# A minibinder against a Chloroflexota DUF302 domain-containing protein

Target sequence: MFNEQVESLRSLHITHFTVEHVVVPSRYSFEEIITALEARVGVYGNWEIIPHQLAASKASWEDVSEKITPLIGESGFTTFVKMEQGLLLSLTGKPKRIVQYVLGNPMIGVMMIEEVPEAGLYIPPKLLVYEDYDRRAFVSYDRTASLLSQYQNEQLTQIAKLVDHKLDELAKAVTGNDIIATNDSGIN

Starting binder, 66 residues: KLSKKFKRKMREKFPDKIARLFIASFDFPEELDEDSVEFFISLLDPENAKKMREFLEEMADDDDDD

The two are predicted to dock like this:
């Protein structure tokens, strides 16, 4: 009893956990990936504008849904940020094209934060489109469920698996490749 | 795109969290993706998974009712 309370007060604030890191090599060029991705995701715009407007007007959830739903692309995602990380790199004499997308669905994101507020550290997910040193193009992301399973909340993890399904489908669609290790299509 | 009737009946038949997640996941301009719907159902407990399959079949037959 006494010792258990002392241990609780000394709980370690640093944890370690395993993340599923996905890298999908592309059958398509960097430009083709960008075109395909942007055709499949919506554009949310500045992260804070819509939420501030809706909160200020004391919008109903129906109003929130009506505002946000048209911004969602066929992938089930909208883009909050497109960060062209390669722009400054191009000034170093060794240019590589690198774009980070911060993308998601605010209607789903709210449900995840409702379960565990700390989930906001990892959502909306990030997806990277980049070229390597040999000018081969890739899509990379960390699976949201693997990042969030550390919180041991079953509802949160299940929602995150749905997000990961959509991320996986998007990555496969824009690269023309399969993520599954037994994919023999890469042989032909 | 989900109709208002579809969303209302979904909220009436399923627990709030299930209904909200389905609507958020599939209420957008494009057609329902059958693979994504099947994946959603696979995350549900058996009772709600069965109810969801039955609901979706029923709503597919009831497309002219507002």
């Amino acid at each position: 009893m006494f010792n258990e309370q002392v241990e609780s007060l000394r709980s370690l604030h640093i944890t370690h956990f395993t993340v599923e890191h996905v890298v999908v090599p592309s059958r398509y060029s960097f430009e083709e990936i960008i075109t395909a991705l942007e055709a499949r995701v919506g554009v949310y715009g500045n992260w804070e504008i819509i939420p501030h407007q809706l909160a200020a007007s004391k919008a109903s959830w129906e109003d929130v849904s009506e505002k946000i739903t048209p911004l969602i692309g066929e992938s089930g995602f909208t883009t909050f940020v497109k960060m062209e990380q390669g722009l400054l790199l191009s000034l170093t004499g060794k240019p590589k094209r690198i774009v980070q997308y911060v993308l998601g669905n605010p209607m789903i994101g709210v449900m995840m934060i409702e379960e565990v507020p700390e989930a906001g550290l990892y959502i909306p997910p990030k997806l990277l489109v980049y070229e390597d040193y040999d000018r081969r193009a890739f899509v990379s992301y960390d699976r949201t469920a693997s990042l969030l399973s550390q919180y041991q909340n079953e509802q949160l993890t299940q929602i995150a698996k749905l997000v990961d399904h959509k991320l996986d489908e998007l990555a496969k669609a824009v690269t023309g490749n399969d993520i599954i290790a037994t994919n023999d299509s890469g042989i032909n | 795109k989900l109709s208002k009737k579809f969303k209302r009946k979904m909220r009436e038949k399923f627990p709030d969290k299930i209904a909200r997640l389905f609507i958020a996941s599939f209420d957008f301009p494009e057609e329902l993706d059958e693979d994504s719907v099947e994946f959603f159902i696979s995350l549900l407990d058996p009772e709600n998974a069965k109810k969801m399959r039955e609901f979706l079949e029923e709503m597919a037959d009831d497309d002219d009712d507002d």

The site on this DUF302 protein centred on a hydrophobic patch formed by M107, I108, M111, I159 and L162. Around it lay the acids E114 and E115, a polar helical flank bearing Q155, Q158, K161, H165 and K166, and a loop from I72 to G76. The binder met this surface with helices 2 and 3 and the loop between them.

All structures here were predicted, and every binding outcome was computed from them rather than measured. Each step was compared with the baseline, the best design up to that point.

## Helix 2 and the central patch

The first step combined S25->A and N48->D. The binder's S25 made a backbone hydrogen bond to target K166, while N48, in helix 4, had no steady contact. The prediction flagged the pair as probably making no difference to affinity, and neither swap was kept. A25 retained the bond, as expected of one that needed no serine hydroxyl, and D48 stayed out of the interface.

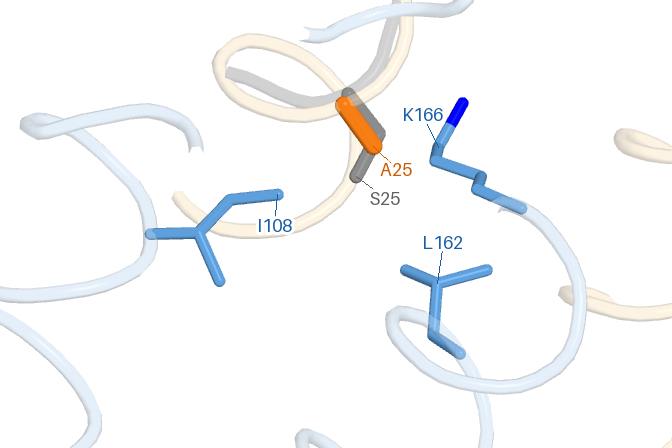
S25->A beside target I108, L162 and K166, with the old side chain gray, the new one orange and target residues blue. In every panel, a dashed line is a polar contact in that particular model; a bond that most other predictions lack is treated as absent in the text.

Next came K17->F and D61->G. In helix 2, K17 formed a salt bridge with target E115 and leaned on Q155; the binder's D61 had no regular partner. The predicted outcome was a gain of affinity, and both swaps entered the baseline. F17 gave up the bridge but lay against target M111, Q155, Q158 and I159, and binder A24, P29 and L43 picked up contacts. Since G61 remained unengaged, the likelier cause was the ring covering nonpolar surface.

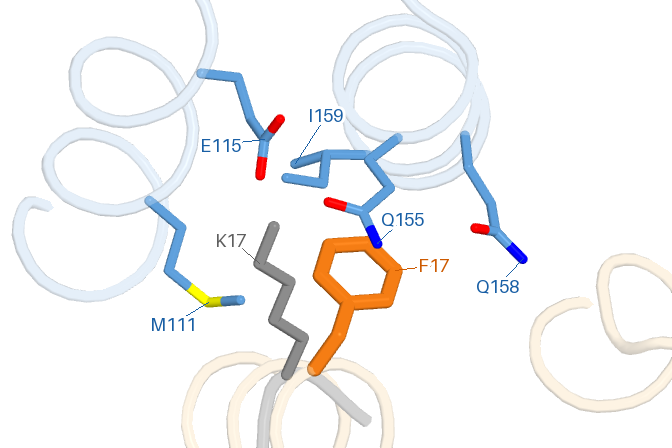
K17->F among target M111, E115, Q155, Q158 and I159.

## The two helices across M111 and L162

D27->Y and F40->A changed a loop residue that grazed target S65 and T69 and a helix 3 ring that rested on target L162. The modelled interaction lost a great deal of strength against the baseline. The variant could not be placed reliably, so there were no new contacts to read. Stripping cover from L162 or crowding the loop could each have been responsible.

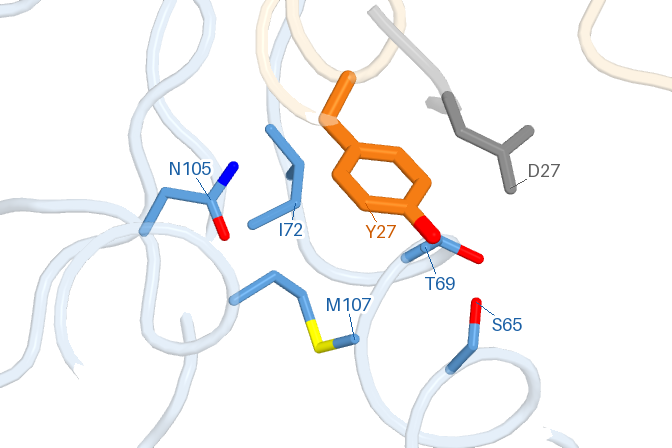
D27->Y, laid onto the baseline's pose, near target S65, T69, I72, N105 and M107.

The following step paired R20->Y with L43->S. Binder R20 lay along target M111 and bridged to E114; L43 touched target Q158, K161 and L162, with a backbone bond to Q158. Predicted binding trailed that of the baseline. Y20 only brushed M111, and S43 hardly reached Q158. Either loss could have mattered: tyrosine could not supply arginine's charge, and serine was probably too short to stand in for leucine.

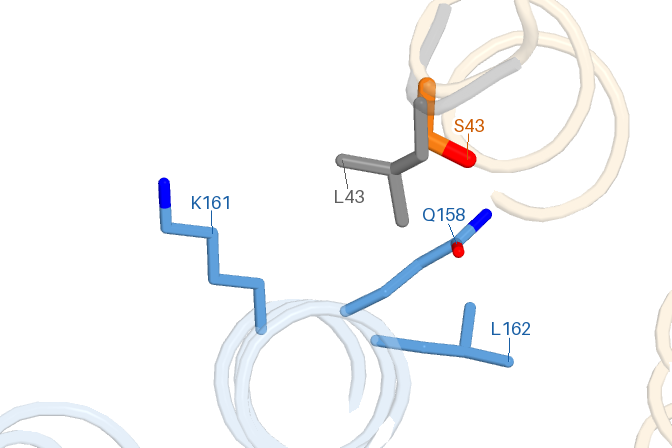
L43->S opposite target Q158, K161 and L162.

F17->E and R20->I replaced two binder residues lying on target M111, one also covering I159 and the other paired with E114. Introducing them brought a steep decline in predicted binding. No trustworthy arrangement of the complex emerged. Plausibly, glutamate put a charge on nonpolar surface near the target's acidic E115, while isoleucine forfeited the salt bridge.

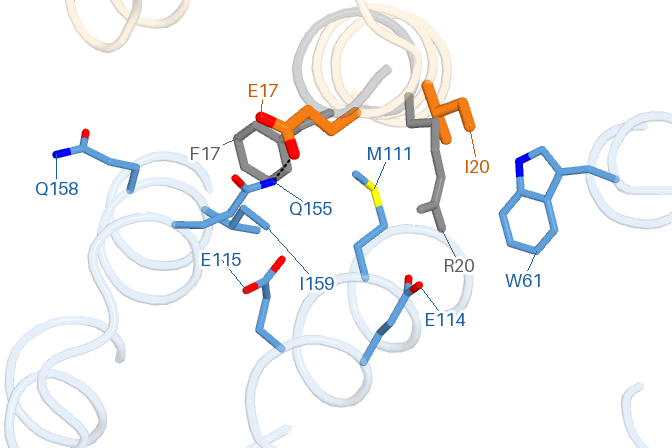
F17->E and R20->I with target M111, E114, E115, Q155, Q158 and I159.

Then came F39->N and L44->H. In helix 3, F39 spanned target K161, L162 and H165, and L44, just past that helix, skimmed target Q158. As far as computed binding went, the pair was detrimental. N39 held only H165, H44 hydrogen-bonded to Q158, and binder P29 left target P70. One new polar bond apparently did not repay the lost packing.

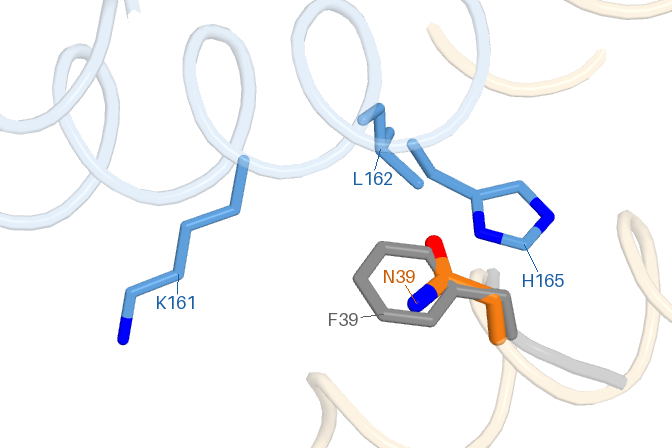
F39->N facing target K161, L162 and H165.

## Position 17 and the connecting loop

F17->K was tried with F28->P. Binder F17 sat on the central patch, and F28 lay against the target loop at I72, E74 and G76. The prediction flagged a loss of affinity. K17 regained its bridge to target E115 but lacked the ring's packing, and P28 reached only I72. With two aromatic residues removed at once, the cost could not be assigned to either.

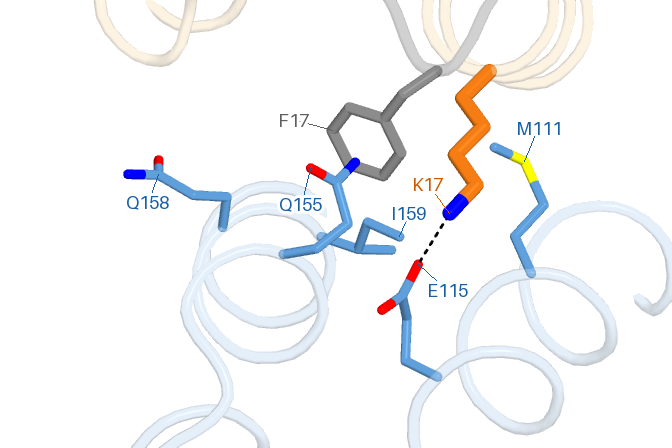
F17->K near target M111, E115, Q155, Q158 and I159.

F28->S and E30->P both fell in the binder's loop, where F28 covered target I72, E74 and G76, and E30 pressed against the like-charged E74. The predicted outcome was essentially unchanged affinity, so the baseline stood. S28 kept only I72, and P30 still touched E74. Either the ring at 28 contributed little, or relief of charge repulsion offset its loss.

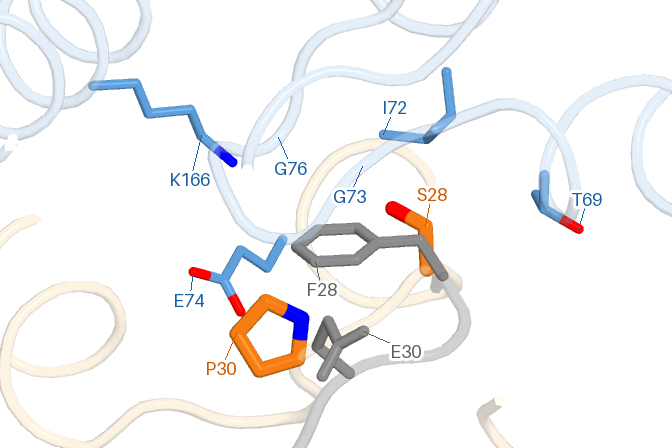
F28->S and E30->P beside target T69, I72, G73, E74, G76 and K166.

Another step joined F17->K, removing the ring from target M111 and I159, to S36->D, at a helix 3 serine that scarcely met target H165. The modelled interaction was weaker than the baseline's. K17 paired with target E115 and D36 hydrogen-bonded to H165, but binder A24, F28 and P29 each shed a contact. The new polar links seemed a poor exchange for the packing.

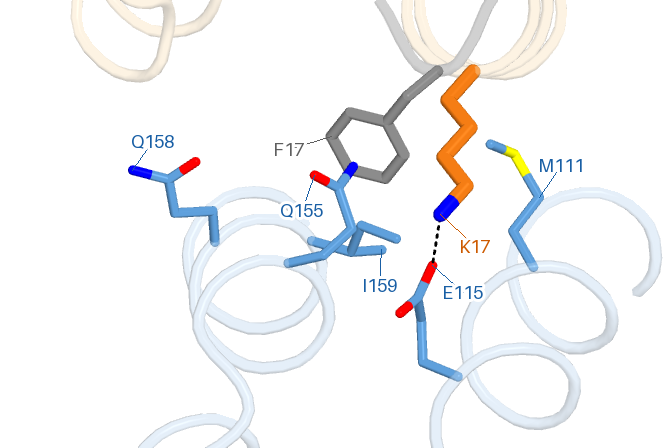
F17->K and the surrounding target M111, E115, Q155, Q158 and I159.

E30->R and L44->F reversed the binder's charge beside target E74 and enlarged a residue at the fringe of target Q158. Predicted binding resembled that of the baseline, which was retained. R30 bonded to the backbone of E74, without a salt bridge, and F44 settled on Q158. Binder A24 and P29 meanwhile lost target I108 and P70, respectively, perhaps cancelling any benefit.

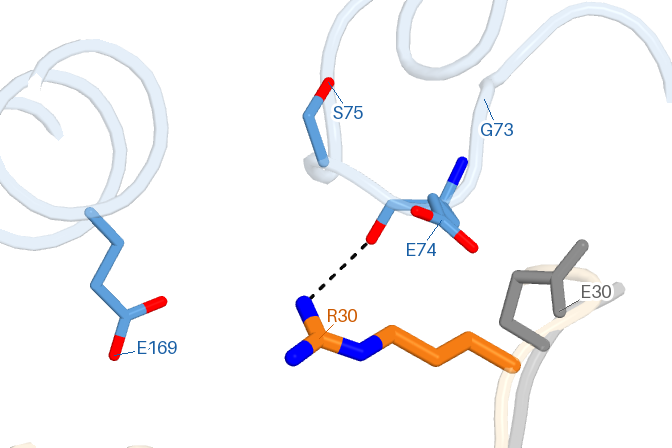
E30->R near target G73, E74, S75 and E169.

## The K161 flank and the central patch

F28->Y came with L43->E. Binder F28 lay on the target loop, and L43 against target Q158, K161 and L162. Making these swaps improved predicted binding, and both were carried forward. Y28 kept the same three loop partners, while E43 traded leucine's contacts for a salt bridge with K161, and binder F40 slipped off L162. Charge pairing at the rim was an attractive explanation, though neither swap was tested alone.

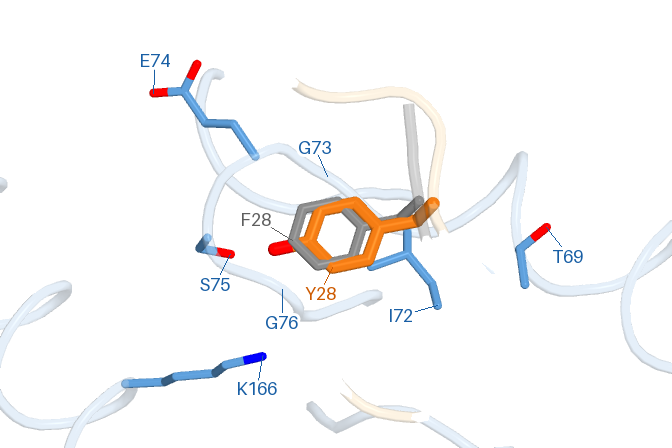
F28->Y against target T69, the I72 to G76 loop, and K166.

F17->K and S36->D were then applied to this new baseline, in which F17 still covered the patch and S36 lightly touched target L162, H165 and K166. For predicted binding, the combination was harmful. D36 engaged both H165 and K166, and K17 found target E115, but the ring's contacts with M111 and I159 vanished, as did binder E43's bridge to K161. Again, added charge pairs appeared unable to replace hydrophobic cover.

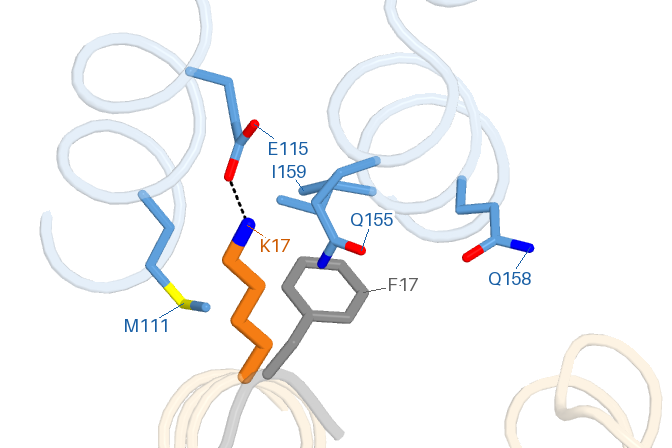
F17->K opposite target M111, E115, Q155, Q158 and I159.

R20->L and E43->F put hydrophobic side chains where the binder had salt bridges to target E114 and K161. The prediction flagged a large loss of affinity. Without a dependable model of the complex, contacts could not explain it, but the charged rim may have needed charged partners. All three replacements of R20 had now fared poorly, each alongside another swap.

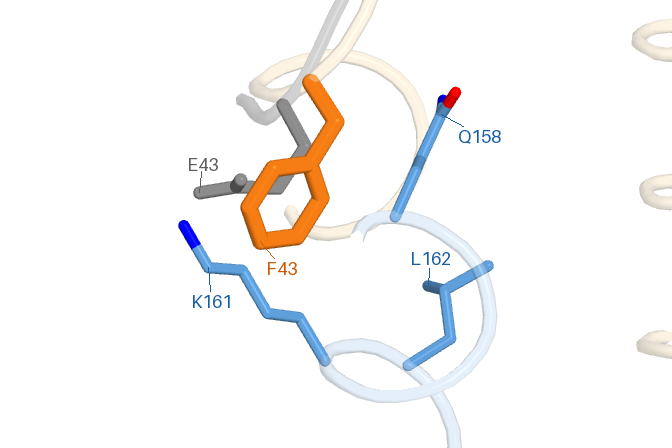
E43->F beside target Q158, K161 and L162.

F17->W and A24->I added bulk to helix 2. F17 touched target M111, Q155, Q158 and I159; A24 nestled against target M107 and I108, with a backbone bond to N105. The predicted outcome was lower affinity. W17 missed M111, I24 kept its packing but lost the N105 bond, and binder S25 lost its bond to target K166. The larger side chains may have nudged the helix out of its seat.

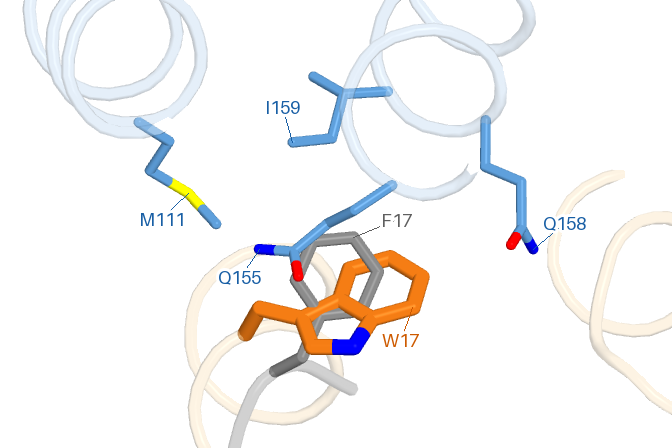
F17->W among target M111, Q155, Q158 and I159.

F17->K was next combined with E30->D, taking the ring off the patch and shortening the binder's acid beside target E74. The interaction lost computed strength against the baseline. K17 returned to target E115 and Q155, while D30 kept its contacts with E74 and added a bond to that residue's backbone. With so little disturbed at 30, this pointed most clearly to the value of phenylalanine at 17.

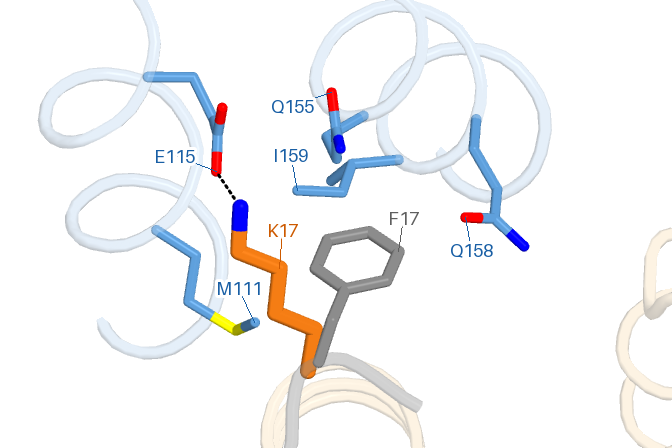
F17->K with target M111, E115, Q155, Q158 and I159.

## Around L162, H165 and K166

S25->Y was paired with S36->D. Binder S25 held target K166 through a backbone bond, and S36 made only glancing contact with target L162, H165 and K166. Predicted binding surpassed that of the baseline, and both swaps were kept. Y25 lay on L162 and K166 and hydrogen-bonded to the L162 backbone, while D36 bonded to H165 and bridged to K166. Binder Y28 also reached K166, and F40 returned to L162. The gain probably reflected this network of packing and polar bonds, with each swap's share unresolved.

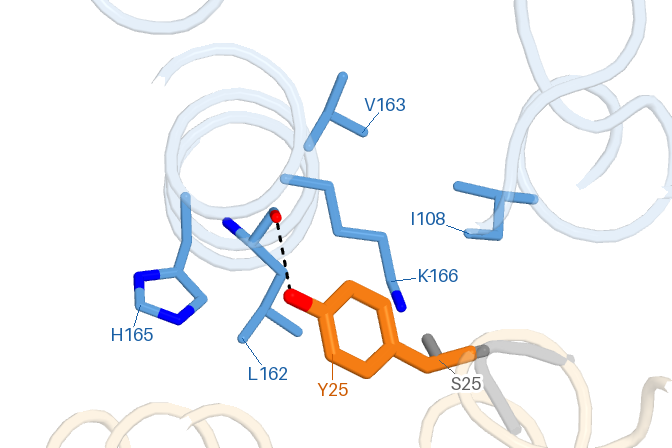
S25->Y near target I108, L162, V163, H165 and K166.

Y25->N and F40->M replaced two binder rings resting on target L162, with Y25 also bonded to its backbone and lying along K166. In terms of predicted binding, this was severely detrimental. N25 still touched target I108 and L162 and bonded to K166, and M40 stayed on L162, but binder Y28 and D36 both lost their links to K166. The smaller residues may have failed to support that network, although the contacts only partly explained so large a drop.

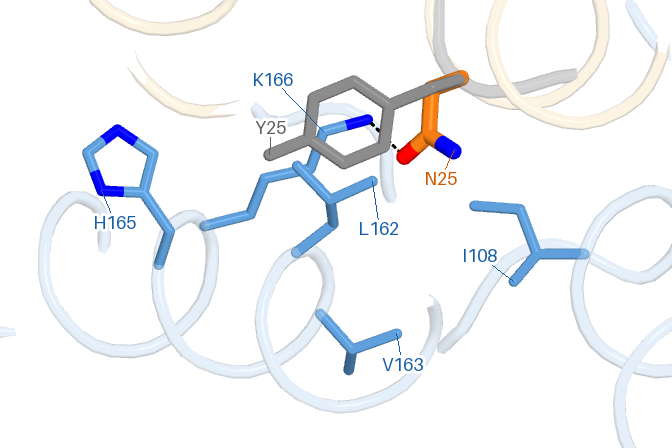
Y25->N beside target I108, L162, V163, H165 and K166.

## The interface as a whole

The best design came from the step pairing S25->Y with S36->D, and also carried K17->F, F28->Y, L43->E and D61->G. It was predicted to bind far better than the start, with a confidently modelled interface.

Final binder: KLSKKFKRKMREKFPDFIARLFIAYFDYPEELDEDDVEFFISELDPENAKKMREFLEEMAGDDDDD

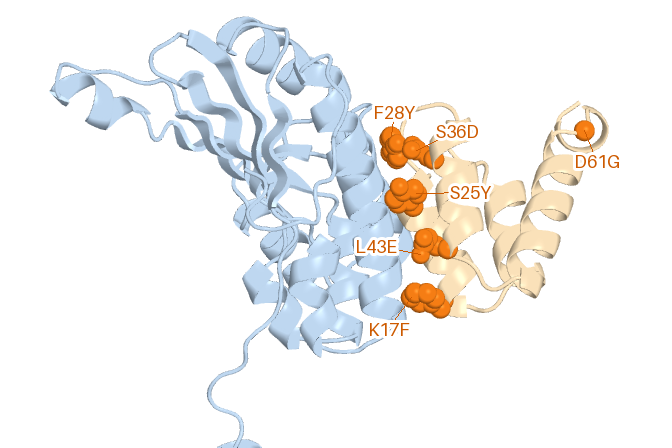
The final complex, with the target pale blue, the binder pale orange and side chains that differ from the start as orange spheres.

The predictions favored a binder with a hydrophobic centre: F17 and L21 over target M111 and I159, a small A24 against M107 and I108, and aromatic Y25, F39 and F40 around L162. At the rim they favored complementary charges, with binder R20 facing target E114, E43 facing K161, and D36 facing H165 and K166. Binder Y28 linked the target loop to K166, while position 30 appeared tolerant. Because swaps came in pairs and L21 was never varied, these individual preferences remained inferences.

The predictions argued against a charge at binder position 17, even one that earned a salt bridge, and against extra bulk at 17 and 24 together. They also disfavored variants that made the rim's charged residues hydrophobic or replaced the rings over target L162 with smaller side chains.